# Sequence Edits in a Nanobody Against an ASCH Domain-Containing Protein

The target was an ASCH domain-containing protein from Lactobacillus; the sequence shown may be one domain of it.

Target sequence: MSEKYVSFEYEKNPVSIGMVSKNGWKQVIGTAVKIENIEIVYIHIDQNTVAVTDTVTGLIHKTIKIPFKINSAKEMERTTVPYSAMFAAELDRAGISKVKAKWGSELKDLEKKYGSKPPTIWLTKEMFELVKKNYEEY

Starting nanobody, numbered sequentially from its first residue: DVQLVESGGGLVQPGGSLRLSCAASESTFGTYAMAWYRQGPGEQRELVAVIITPGNTNYADSVKGRFTISRDNAKNMVYLLMSNLRPEDTAVYYCNRNRRGPWGQGTQVTVSS

Predicted complex (target, then binder):
Amino acid sequence: MSEKYVSFEYEKNPVSIGMVSKNGWKQVIGTAVKIENIEIVYIHIDQNTVAVTDTVTGLIHKTIKIPFKINSAKEMERTTVPYSAMFAAELDRAGISKVKAKWGSELKDLEKKYGSKPPTIWLTKEMFELVKKNYEEY
Amino acid sequence: DVQLVESGGGLVQPGGSLRLSCAASESTFGTYAMAWYRQGPGEQRELVAVIITPGNTNYADSVKGRFTISRDNAKNMVYLLMSNLRPEDTAVYYCNRNRRGPWGQGTQVTVSS
């Protein structure tokens, strides 16, 4: 078995990305994790479900069922480490260049259907706290 | 390096209006949320407005309803339209994407009778 050096970083700053919805692109805020040169994003889509997506396509790769709401970046990191490690192993096996090419092709198809994907926009924690204050919905 | 140039400040009477401009030199400008900060005499720099996209803006309570942030990503510009100005709005105003800097020189706004 060949094993490549795998590393990943959890971003504490939130990221705003376009995610695909029934009505086209929906701008959502999630927790970014950098794996080599790829960013995946964990997004609470409801109280018990975290979606895993990427900054390139905004497609949901998988969902994670959780028994409780995650209230902090540290708790999100702890909960998502196994899934980040699995994704990193899949990247290593499939090849990062092939994954990027696949995502590029998928994005083109999505943009034909829904129009240009909104850009990925990075926020600081301070900015997010102001934005979150105005966007908390239950 | 990112360079930020704020302009449009001045002396204005209470109730007046000003439009601040911020020019950024970085070509990746559109990949960051942008903000205006202000620093009054003897005070710490405070965040007053954030813009993510043209339709996604947020404001500190002290300026909400009076200030409007906007951006033009094609020109790498951020703006702050300030209306119904009050003496407590007197400060040096700065734009930035990152609280760590680098900061521009800022633009002075003075609201006085």

All structures and binding effects described here were computed, and none was measured in the laboratory.

## 1. Asparagine 58 to aspartate

The first mutant changed asparagine 58 to aspartate in CDR2 of the nanobody. Its predicted affinity rose, and the edit was carried forward. In the starting design, Asn58 lay against Leu130, Val131 and Asn134 of the target and hydrogen-bonded to Asn134. Asp58 stayed against Leu130 and Val131 but formed a salt bridge with the target's Lys133. Nearby, Val50 gained contact with Val131, and the backbone of Thr57 hydrogen-bonded to Asn134. One feature was less welcome: the binder's Lys64 came close to Lys133, which has the same charge. The likely reason for the gain is that a negative side chain suited a positively charged patch better than a neutral one.

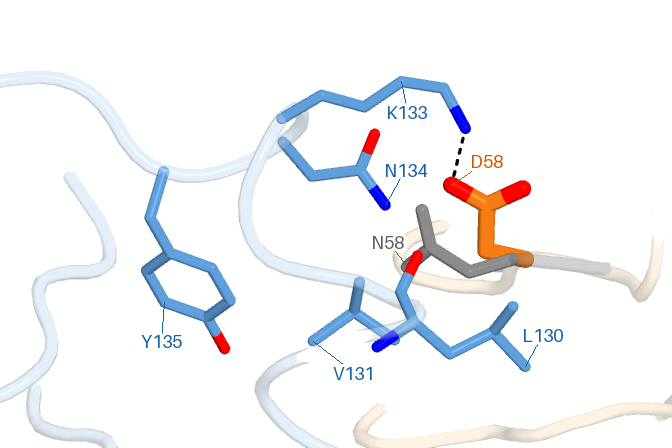
Close-up of asparagine 58 to aspartate, with the old side chain in gray, the new one in orange and target residues Leu130, Val131, Lys133, Asn134 and Tyr135 in blue. The close-ups each come from a single predicted structure, whose polar contacts are dashed; some don't hold up in repeat predictions, and the text doesn't count them.

## 2. Glycine 30 to tryptophan and asparagine 96 to leucine

This mutant paired glycine 30 to tryptophan in CDR1 with asparagine 96 to leucine in CDR3. It was predicted to bind far worse, so the running best kept both original residues. There, Gly30 only grazed the target's Ile121, and Asn96 made similarly slight contact with Met127. The model could not place the mutant on the target with confidence, so no new contacts can be read from it. Both edits replaced a small or polar residue with a larger nonpolar one, and that added bulk may have disturbed the fit. The two changes came together, so the loss cannot be assigned to either.

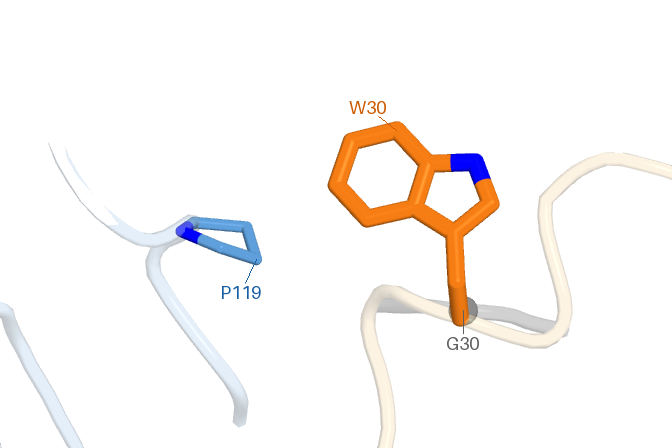
Close-up of glycine 30 to tryptophan, with target residue Pro119 drawn.

## 3. Tyrosine 32 to phenylalanine and arginine 99 to methionine

Here tyrosine 32 in CDR1 became phenylalanine and arginine 99 in CDR3 became methionine. Predicted affinity fell sharply, and neither edit was kept. Tyr32 had rested against the target's Trp122, and Phe32 still did. Arg99 had formed a salt bridge with Glu126 of the target; Met99 touched the same residue but could not pair with its charge. The mutant also lost the backbone hydrogen bond from Thr57 to Asn134, along with Asp58's salt bridge to Lys133 and its contact with Leu130. The missing charge pair at Glu126 probably contributed, although the loss of tyrosine's hydroxyl group was not tested separately.

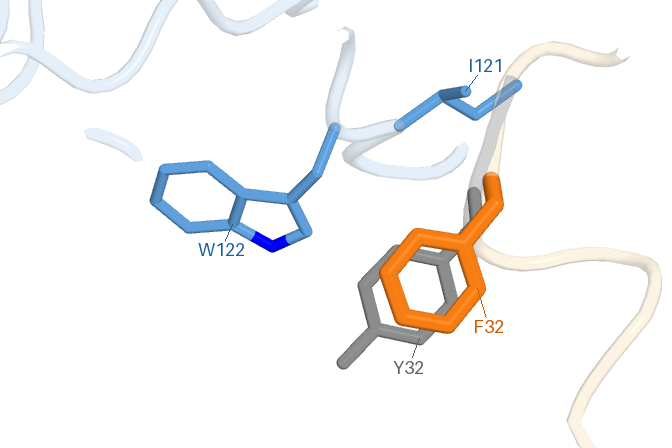
Close-up of tyrosine 32 to phenylalanine, with target residues Ile121 and Trp122 drawn.

## 4. Valine 50 to leucine and isoleucine 52 to leucine

Two CDR2 residues were changed together: valine 50 to leucine and isoleucine 52 to leucine. The mutant was computed to be strongly unfavorable, and the running best was unchanged. In that design, Val50 packed against Met127, Leu130 and Val131 of the target, while Ile52 met Ile121, Val131 and Tyr135. With both leucines present, the predicted complex had no reliable arrangement. All four side chains are nonpolar, so polarity does not explain the drop; the changed size and branching may have suited this closely packed surface poorly. Which leucine mattered more is unknown.

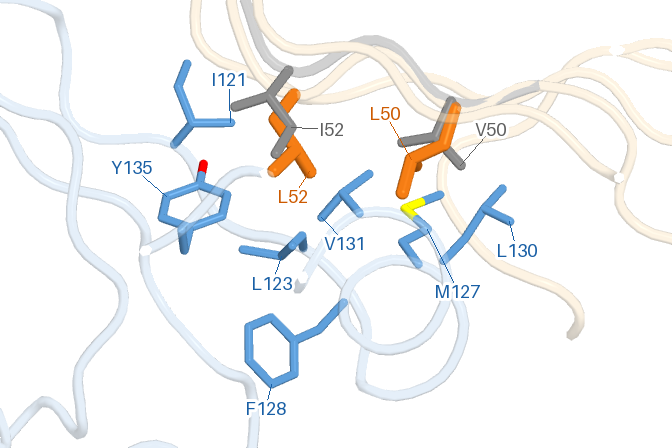
Close-up of valine 50 to leucine and isoleucine 52 to leucine, with the variant laid onto the earlier design's pose and target residues including Ile121, Met127, Leu130 and Val131 drawn.

## 5. Alanine 33 to threonine and arginine 99 to leucine

The next mutant combined alanine 33 to threonine in CDR1 with arginine 99 to leucine in CDR3. Its predicted affinity dropped by a large margin, and both edits were set aside. Ala33 had shared a backbone-to-backbone hydrogen bond with Trp122 of the target and packed against Leu123, while Arg99 had paired with Glu126. No trustworthy pose was obtained for the mutant, so the fate of these contacts is uncertain. Leucine cannot form arginine's salt bridge, and threonine is bulkier than alanine; either change could have hurt, and this mutant does not separate them.

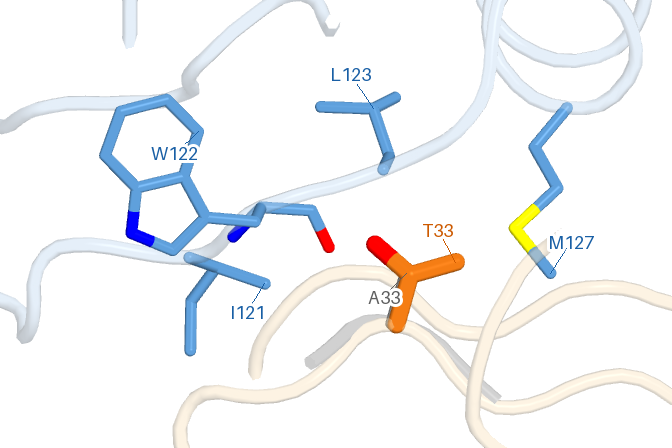
Close-up of alanine 33 to threonine, with the variant laid onto the earlier design's pose and target residues Ile121, Trp122, Leu123 and Met127 drawn.

## 6. Alanine 33 to valine and aspartate 58 to arginine

This mutant carried alanine 33 to valine in CDR1 and aspartate 58 to arginine in CDR2. It was predicted to bind much worse than the running best, which therefore stayed in place. Ala33 had contributed its backbone hydrogen bond with Trp122 and its contact with Leu123. Asp58 had packed against Leu130 and Val131 and formed the salt bridge with Lys133. The mutant's position on the target could not be predicted with confidence. Arginine at position 58 would be expected to repel Lys133 where aspartate had attracted it, but the simultaneous change at position 33 leaves the cause open.

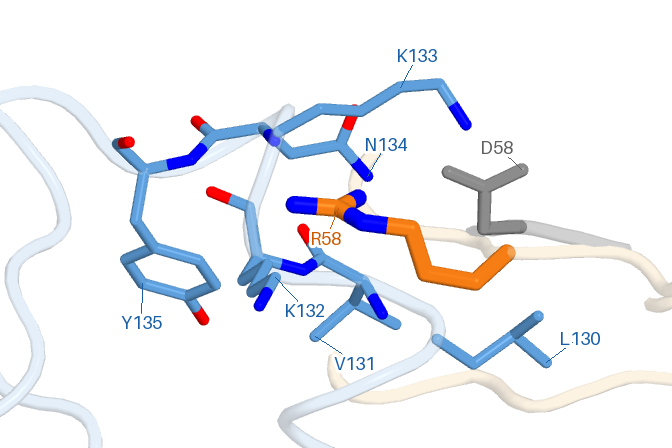
Close-up of aspartate 58 to arginine, with the variant laid onto the earlier design's pose and target residues including Leu130, Val131, Lys133 and Asn134 drawn.

## 7. Arginine 100 to glycine

A single edit changed arginine 100 to glycine in CDR3. Predicted affinity fell, and arginine was retained. Neither Arg100 nor Gly100 held a steady contact with the target, so the result cannot be traced to an interaction made directly by this side chain. The one recorded difference lay elsewhere: Asn56 in CDR2 lost a hydrogen bond to the target's Tyr135. Glycine is smaller, uncharged and more flexible than arginine, so an indirect effect on the binder is possible, but the contacts do not establish one.

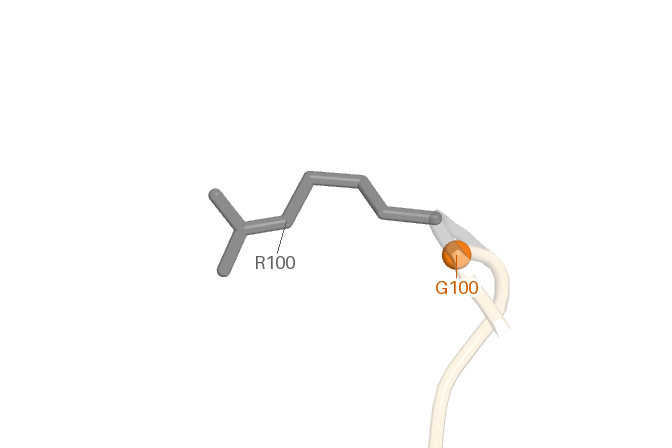
Close-up of arginine 100 to glycine, with no target residue close enough to be drawn.

## 8. Asparagine 98 to alanine

In this mutant, asparagine 98 in CDR3 became alanine. It was predicted to bind worse, and the edit was not carried forward. Asn98 had made only slight contact with Thr124 and Met127 of the target. Ala98, by contrast, packed against Trp122 and Leu123, and the neighboring Arg99 also came to rest on Trp122. In the process, Arg99 lost its salt bridge with Glu126. The added nonpolar contact probably did not make up for that lost charge pair. The mutant showed that an edit could gain contacts at its own position and still weaken the predicted interface.

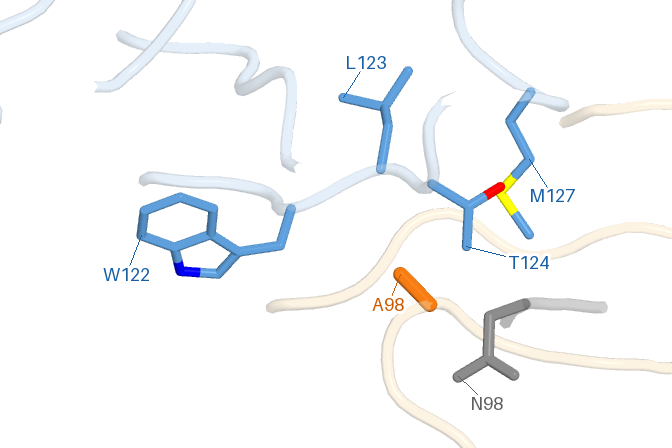
Close-up of asparagine 98 to alanine, with the old binder laid onto the new pose and target residues Trp122, Leu123, Thr124 and Met127 drawn.

## 9. Tyrosine 32 to threonine

Tyrosine 32 in CDR1 was changed to threonine, with no other edit. Predicted affinity fell by a large margin, and the running best kept its tyrosine. Tyr32 had packed against Trp122 of the target, whereas Thr32 made only marginal contact with Trp122 and Ile121. Some contacts appeared elsewhere: Ala33 met Met127, Thr53 met Gln27, and the binder's Asp61 paired with Lys133. Against these, Thr57 lost its backbone hydrogen bond to Asn134 and Asp58 lost its salt bridge with Lys133. The simplest inference is that threonine, small and without an aromatic ring, could not replace tyrosine's broad contact with tryptophan.

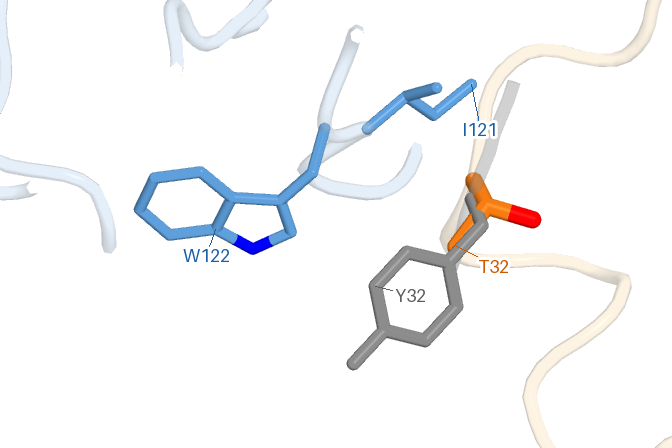
Close-up of tyrosine 32 to threonine, with target residues Ile121 and Trp122 drawn.

## 10. Threonine 31 to aspartate and tyrosine 59 to phenylalanine

This mutant joined threonine 31 to aspartate in CDR1 with tyrosine 59 to phenylalanine in CDR2. Its predicted affinity increased, and both edits entered the running best. The listed contacts, however, hardly changed. Residue 31 kept its backbone-to-backbone hydrogen bond with the target's Trp122, and residue 59 still only skimmed Leu130. Aspartate brought a negative charge and phenylalanine removed a hydroxyl group, but neither difference produced a new contact that would account for the gain. Its source therefore remained unexplained, and the credit could not be divided between the two edits.

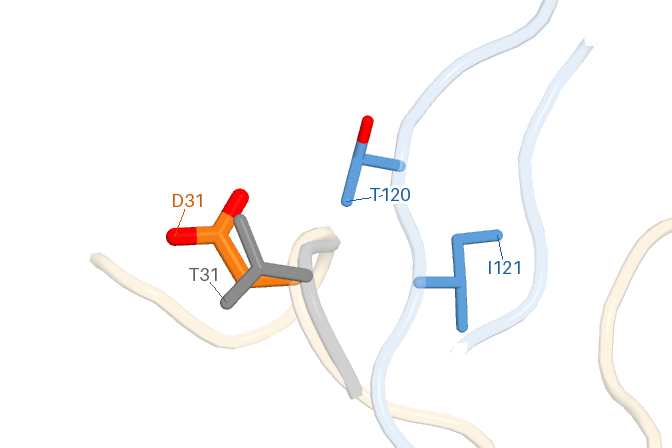
Close-up of threonine 31 to aspartate, with target residues Thr120 and Ile121 drawn.

## 11. Glycine 30 to glutamate

Glycine 30 in CDR1 was changed to glutamate. Predicted affinity stayed about level, and the running best kept glycine. Gly30 had barely reached the target's Ile121, and Glu30 did no more. The new side chain was longer and negatively charged, yet it found no charged partner on the target. That probably explains why so marked a change in chemistry had so little predicted effect.

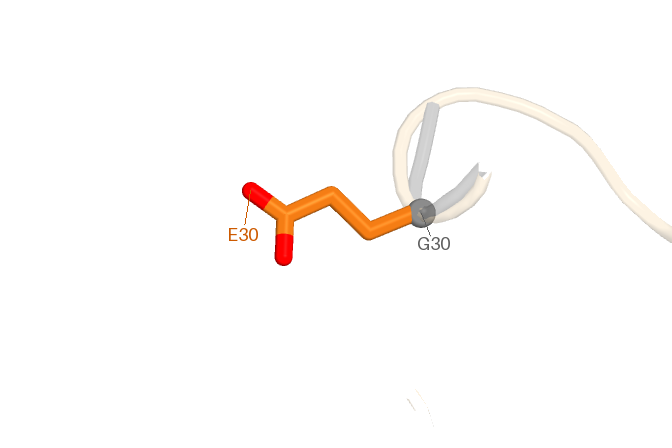
Close-up of glycine 30 to glutamate, with no target residue close enough to be drawn.

## 12. Isoleucine 52 to valine and asparagine 56 to isoleucine

Two CDR2 edits were made together: isoleucine 52 to valine and asparagine 56 to isoleucine. The mutant was predicted to bind better and became the running best. Ile52 had packed against Ile121 of the target; the slightly smaller Val52 kept that contact and added Val131. The change at position 56 was more visible. Asn56 had only brushed Gln27 and Ile29, while Ile56 packed against Gln27, Asn134 and Tyr135. A larger nonpolar surface at position 56 probably helped, but the edits were not tested apart, so the improvement belongs to the pair.

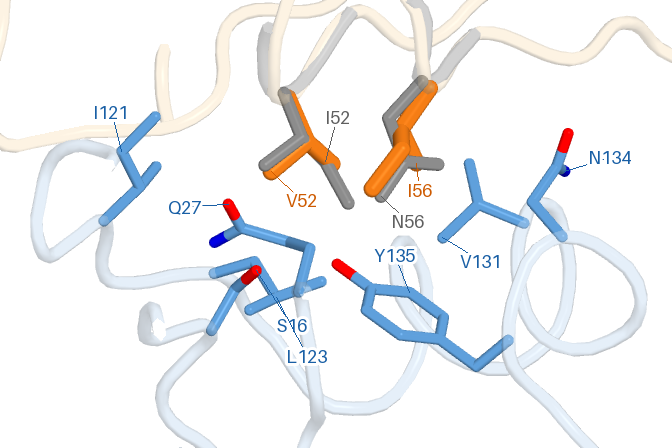
Close-up of isoleucine 52 to valine and asparagine 56 to isoleucine, with target residues including Gln27, Ile121, Val131, Asn134 and Tyr135 drawn.

## 13. Tyrosine 32 to leucine and alanine 33 to tryptophan

Adjacent CDR1 residues were altered here: tyrosine 32 to leucine and alanine 33 to tryptophan. The combination was computed to be highly unfavorable, and neither edit was kept. Tyr32 had packed against the target's Trp122; Ala33 had hydrogen-bonded to Trp122 through its backbone and touched Leu123. The model gave no dependable placement for the mutant. Leucine removed an aromatic ring, while tryptophan put a very large side chain where a very small one had been. Both changes plausibly disrupted the fit, but their separate effects cannot be told from this mutant.

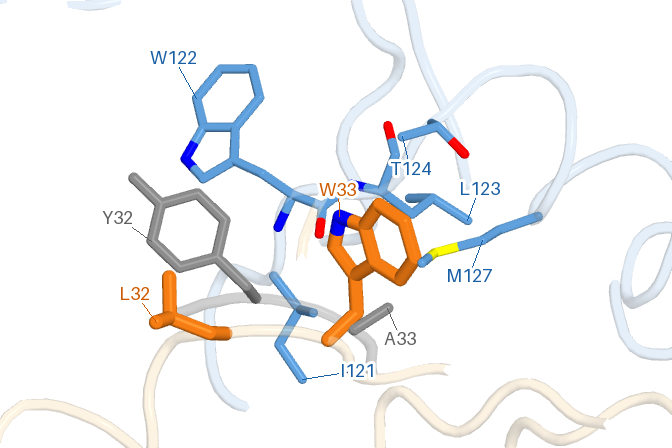
Close-up of tyrosine 32 to leucine and alanine 33 to tryptophan, with the variant laid onto the earlier design's pose and target residues including Ile121, Trp122, Leu123 and Met127 drawn.

## 14. Phenylalanine 59 to tyrosine

This edit returned position 59 in CDR2 from phenylalanine to tyrosine. Predicted affinity was essentially unchanged, and phenylalanine remained in the running best. Either residue made only faint contact with Leu130 of the target. The added hydroxyl group gained no recorded partner, which fits the lack of a clear effect. The result also suggested that phenylalanine 59 was not a major source of the earlier gain it had shared with aspartate 31, although the surrounding sequence had changed since then.

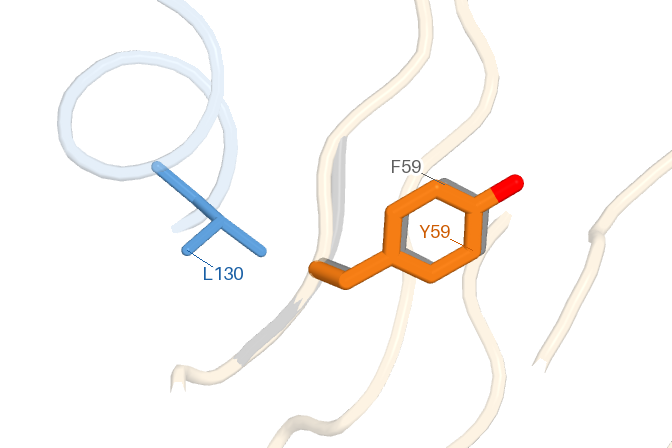
Close-up of phenylalanine 59 to tyrosine, with target residue Leu130 drawn.

## 15. Alanine 33 to valine

Alanine 33 in CDR1 was changed to valine, this time alone. The mutant was predicted to bind far worse, and alanine was retained. Val33 kept the backbone hydrogen bond with Trp122 and the contact with Leu123, and it also reached Met127. Val52 gained Leu123, and Thr53 both packed against and hydrogen-bonded to Gln27. Yet Leu47 lost contact with Glu126, and Val50 and Asp58 both moved off Leu130. Valine's extra bulk probably shifted the neighboring contacts. Because this edit was harmful by itself, it could also account for much of the loss seen when it was paired with arginine 58.

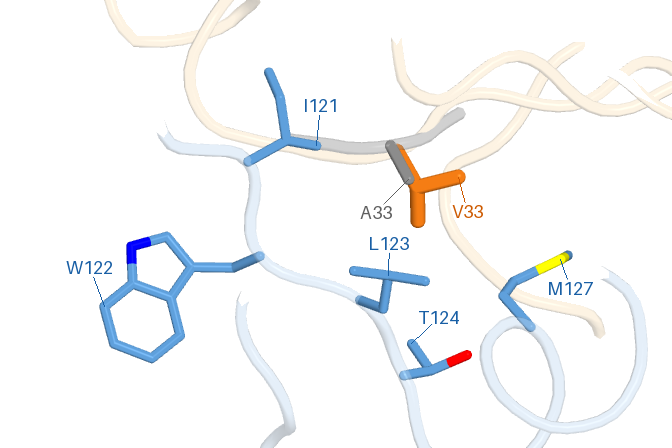
Close-up of alanine 33 to valine, with target residues including Trp122, Leu123 and Met127 drawn.

## 16. Phenylalanine 59 to histidine and arginine 97 to lysine

This mutant combined phenylalanine 59 to histidine in CDR2 with arginine 97 to lysine in CDR3. It showed no clear change in predicted affinity, and the running best was left as it was. His59, like Phe59, only grazed Leu130 of the target. Lys97 likewise repeated the slight contacts of Arg97 with Thr124 and Met127. Lysine preserved the positive charge, and both positions sat at the margin of the interface, which probably explains the small combined effect.

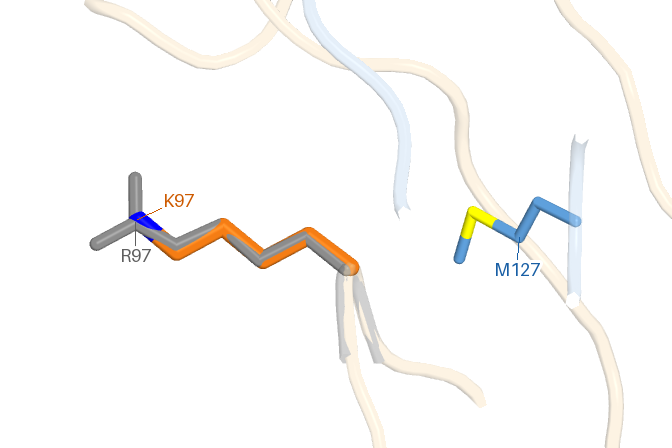
Close-up of arginine 97 to lysine, with target residue Met127 drawn.

## 17. Aspartate 31 to arginine and asparagine 98 to aspartate

Aspartate 31 in CDR1 became arginine, and asparagine 98 in CDR3 became aspartate. Predicted affinity held roughly steady, so neither edit was adopted. Despite the reversed charge, Arg31 kept the backbone-to-backbone hydrogen bond with Trp122 of the target. Asp98 packed against Thr124, where Asn98 had made only slight contact with Thr124 and Met127, and the binder's Tyr37 gained a hydrogen bond to Glu126. Position 31 probably tolerated the swap because its recorded contact came from the backbone, although opposing effects from the two edits could also have canceled out.

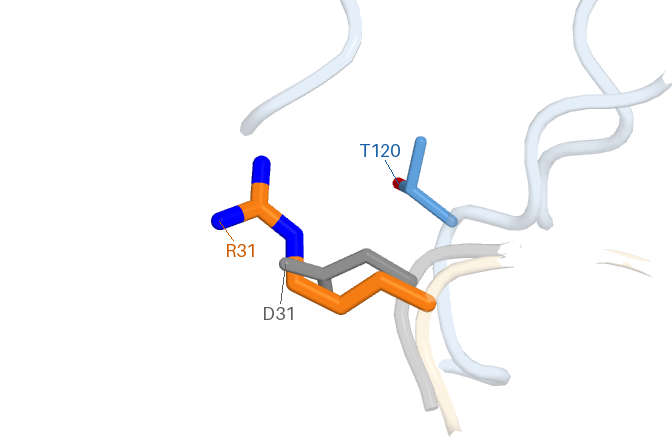
Close-up of aspartate 31 to arginine, with target residue Thr120 drawn.

## 18. Glycine 30 to alanine and alanine 35 to leucine

The last mutant changed glycine 30 to alanine and alanine 35 to leucine, both in CDR1. Predicted affinity fell sharply, and the running best stood. Gly30 had lightly touched Thr120 and Ile121 of the target, and Ala35 had made slight contact with Met127. No confident placement was available for the mutant. Leucine 35 is the likelier source of trouble, since it added much more bulk than alanine 30 and position 30 had already tolerated glutamate, but the pair was never separated.

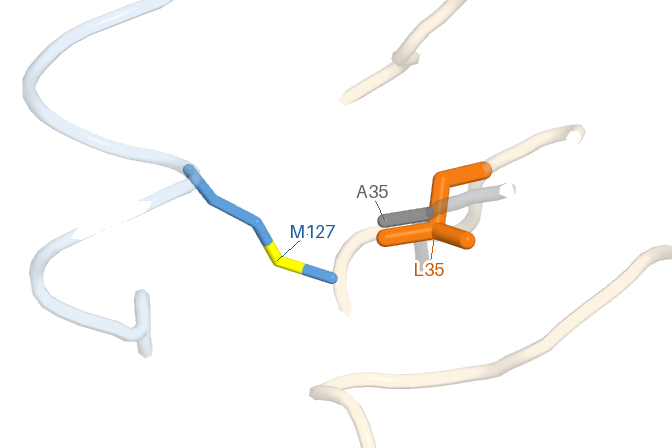
Close-up of alanine 35 to leucine, with target residue Met127 drawn.

The overall best design was the mutant that introduced valine 52 and isoleucine 56, which also carried aspartate 58, aspartate 31 and phenylalanine 59.

Final design: DVQLVESGGGLVQPGGSLRLSCAASESTFGDYAMAWYRQGPGEQRELVAVIVTPGITDFADSVKGRFTISRDNAKNMVYLLMSNLRPEDTAVYYCNRNRRGPWGQGTQVTVSS

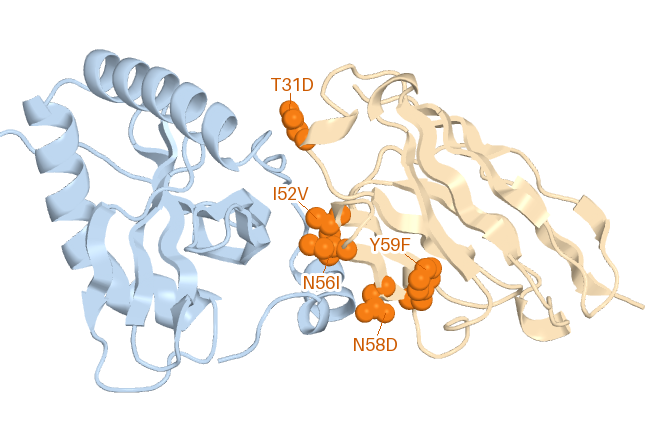
The whole final complex, with the target in pale blue, the binder in pale orange and the side chains that differ from the start shown as orange spheres.

## What this target wants from a binder

The final design was predicted to bind far better than the starting one. Its modelled interface centered on a few positions in CDR1 and CDR2, with a charged contact from CDR3.

In CDR1, the predictions favored an aromatic residue at position 32, facing the target's Trp122. Threonine alone was strongly unfavorable there; phenylalanine and leucine failed only alongside other edits, so they are less certain. Position 33 favored alanine. Valine alone was harmful, and larger residues also failed in combinations.

In CDR2, compact nonpolar residues at positions 50 and 52 suited Ile121, Met127, Leu130 and Val131, while leucine at both was unfavorable. Isoleucine 56 extended this surface toward Gln27, Asn134 and Tyr135, though its benefit was seen only together with valine 52. Aspartate 58 had the clearest individual support. It first paired with Lys133, and in the final model it hydrogen-bonded to Asn134 while still packing against Leu130 and Val131. Positive charge near Lys133 is best avoided, by inference.

In CDR3, the predictions favored keeping arginine 99 opposite Glu126. Its neutral replacements were tested only with other edits, but the salt bridge was also lost when alanine 98 weakened predicted binding. Arginine 100 was worth keeping too, for reasons the contacts do not show.

Positions 31, 59 and 97 tolerated varied side chains with little predicted effect, as did position 30 with glutamate. They offer room for change, but less evident leverage. Overall, the predictions favor a close nonpolar fit, an aromatic residue against Trp122, and charges opposite to those of Glu126 and Lys133, without extra bulk at position 33 or, more tentatively, position 35.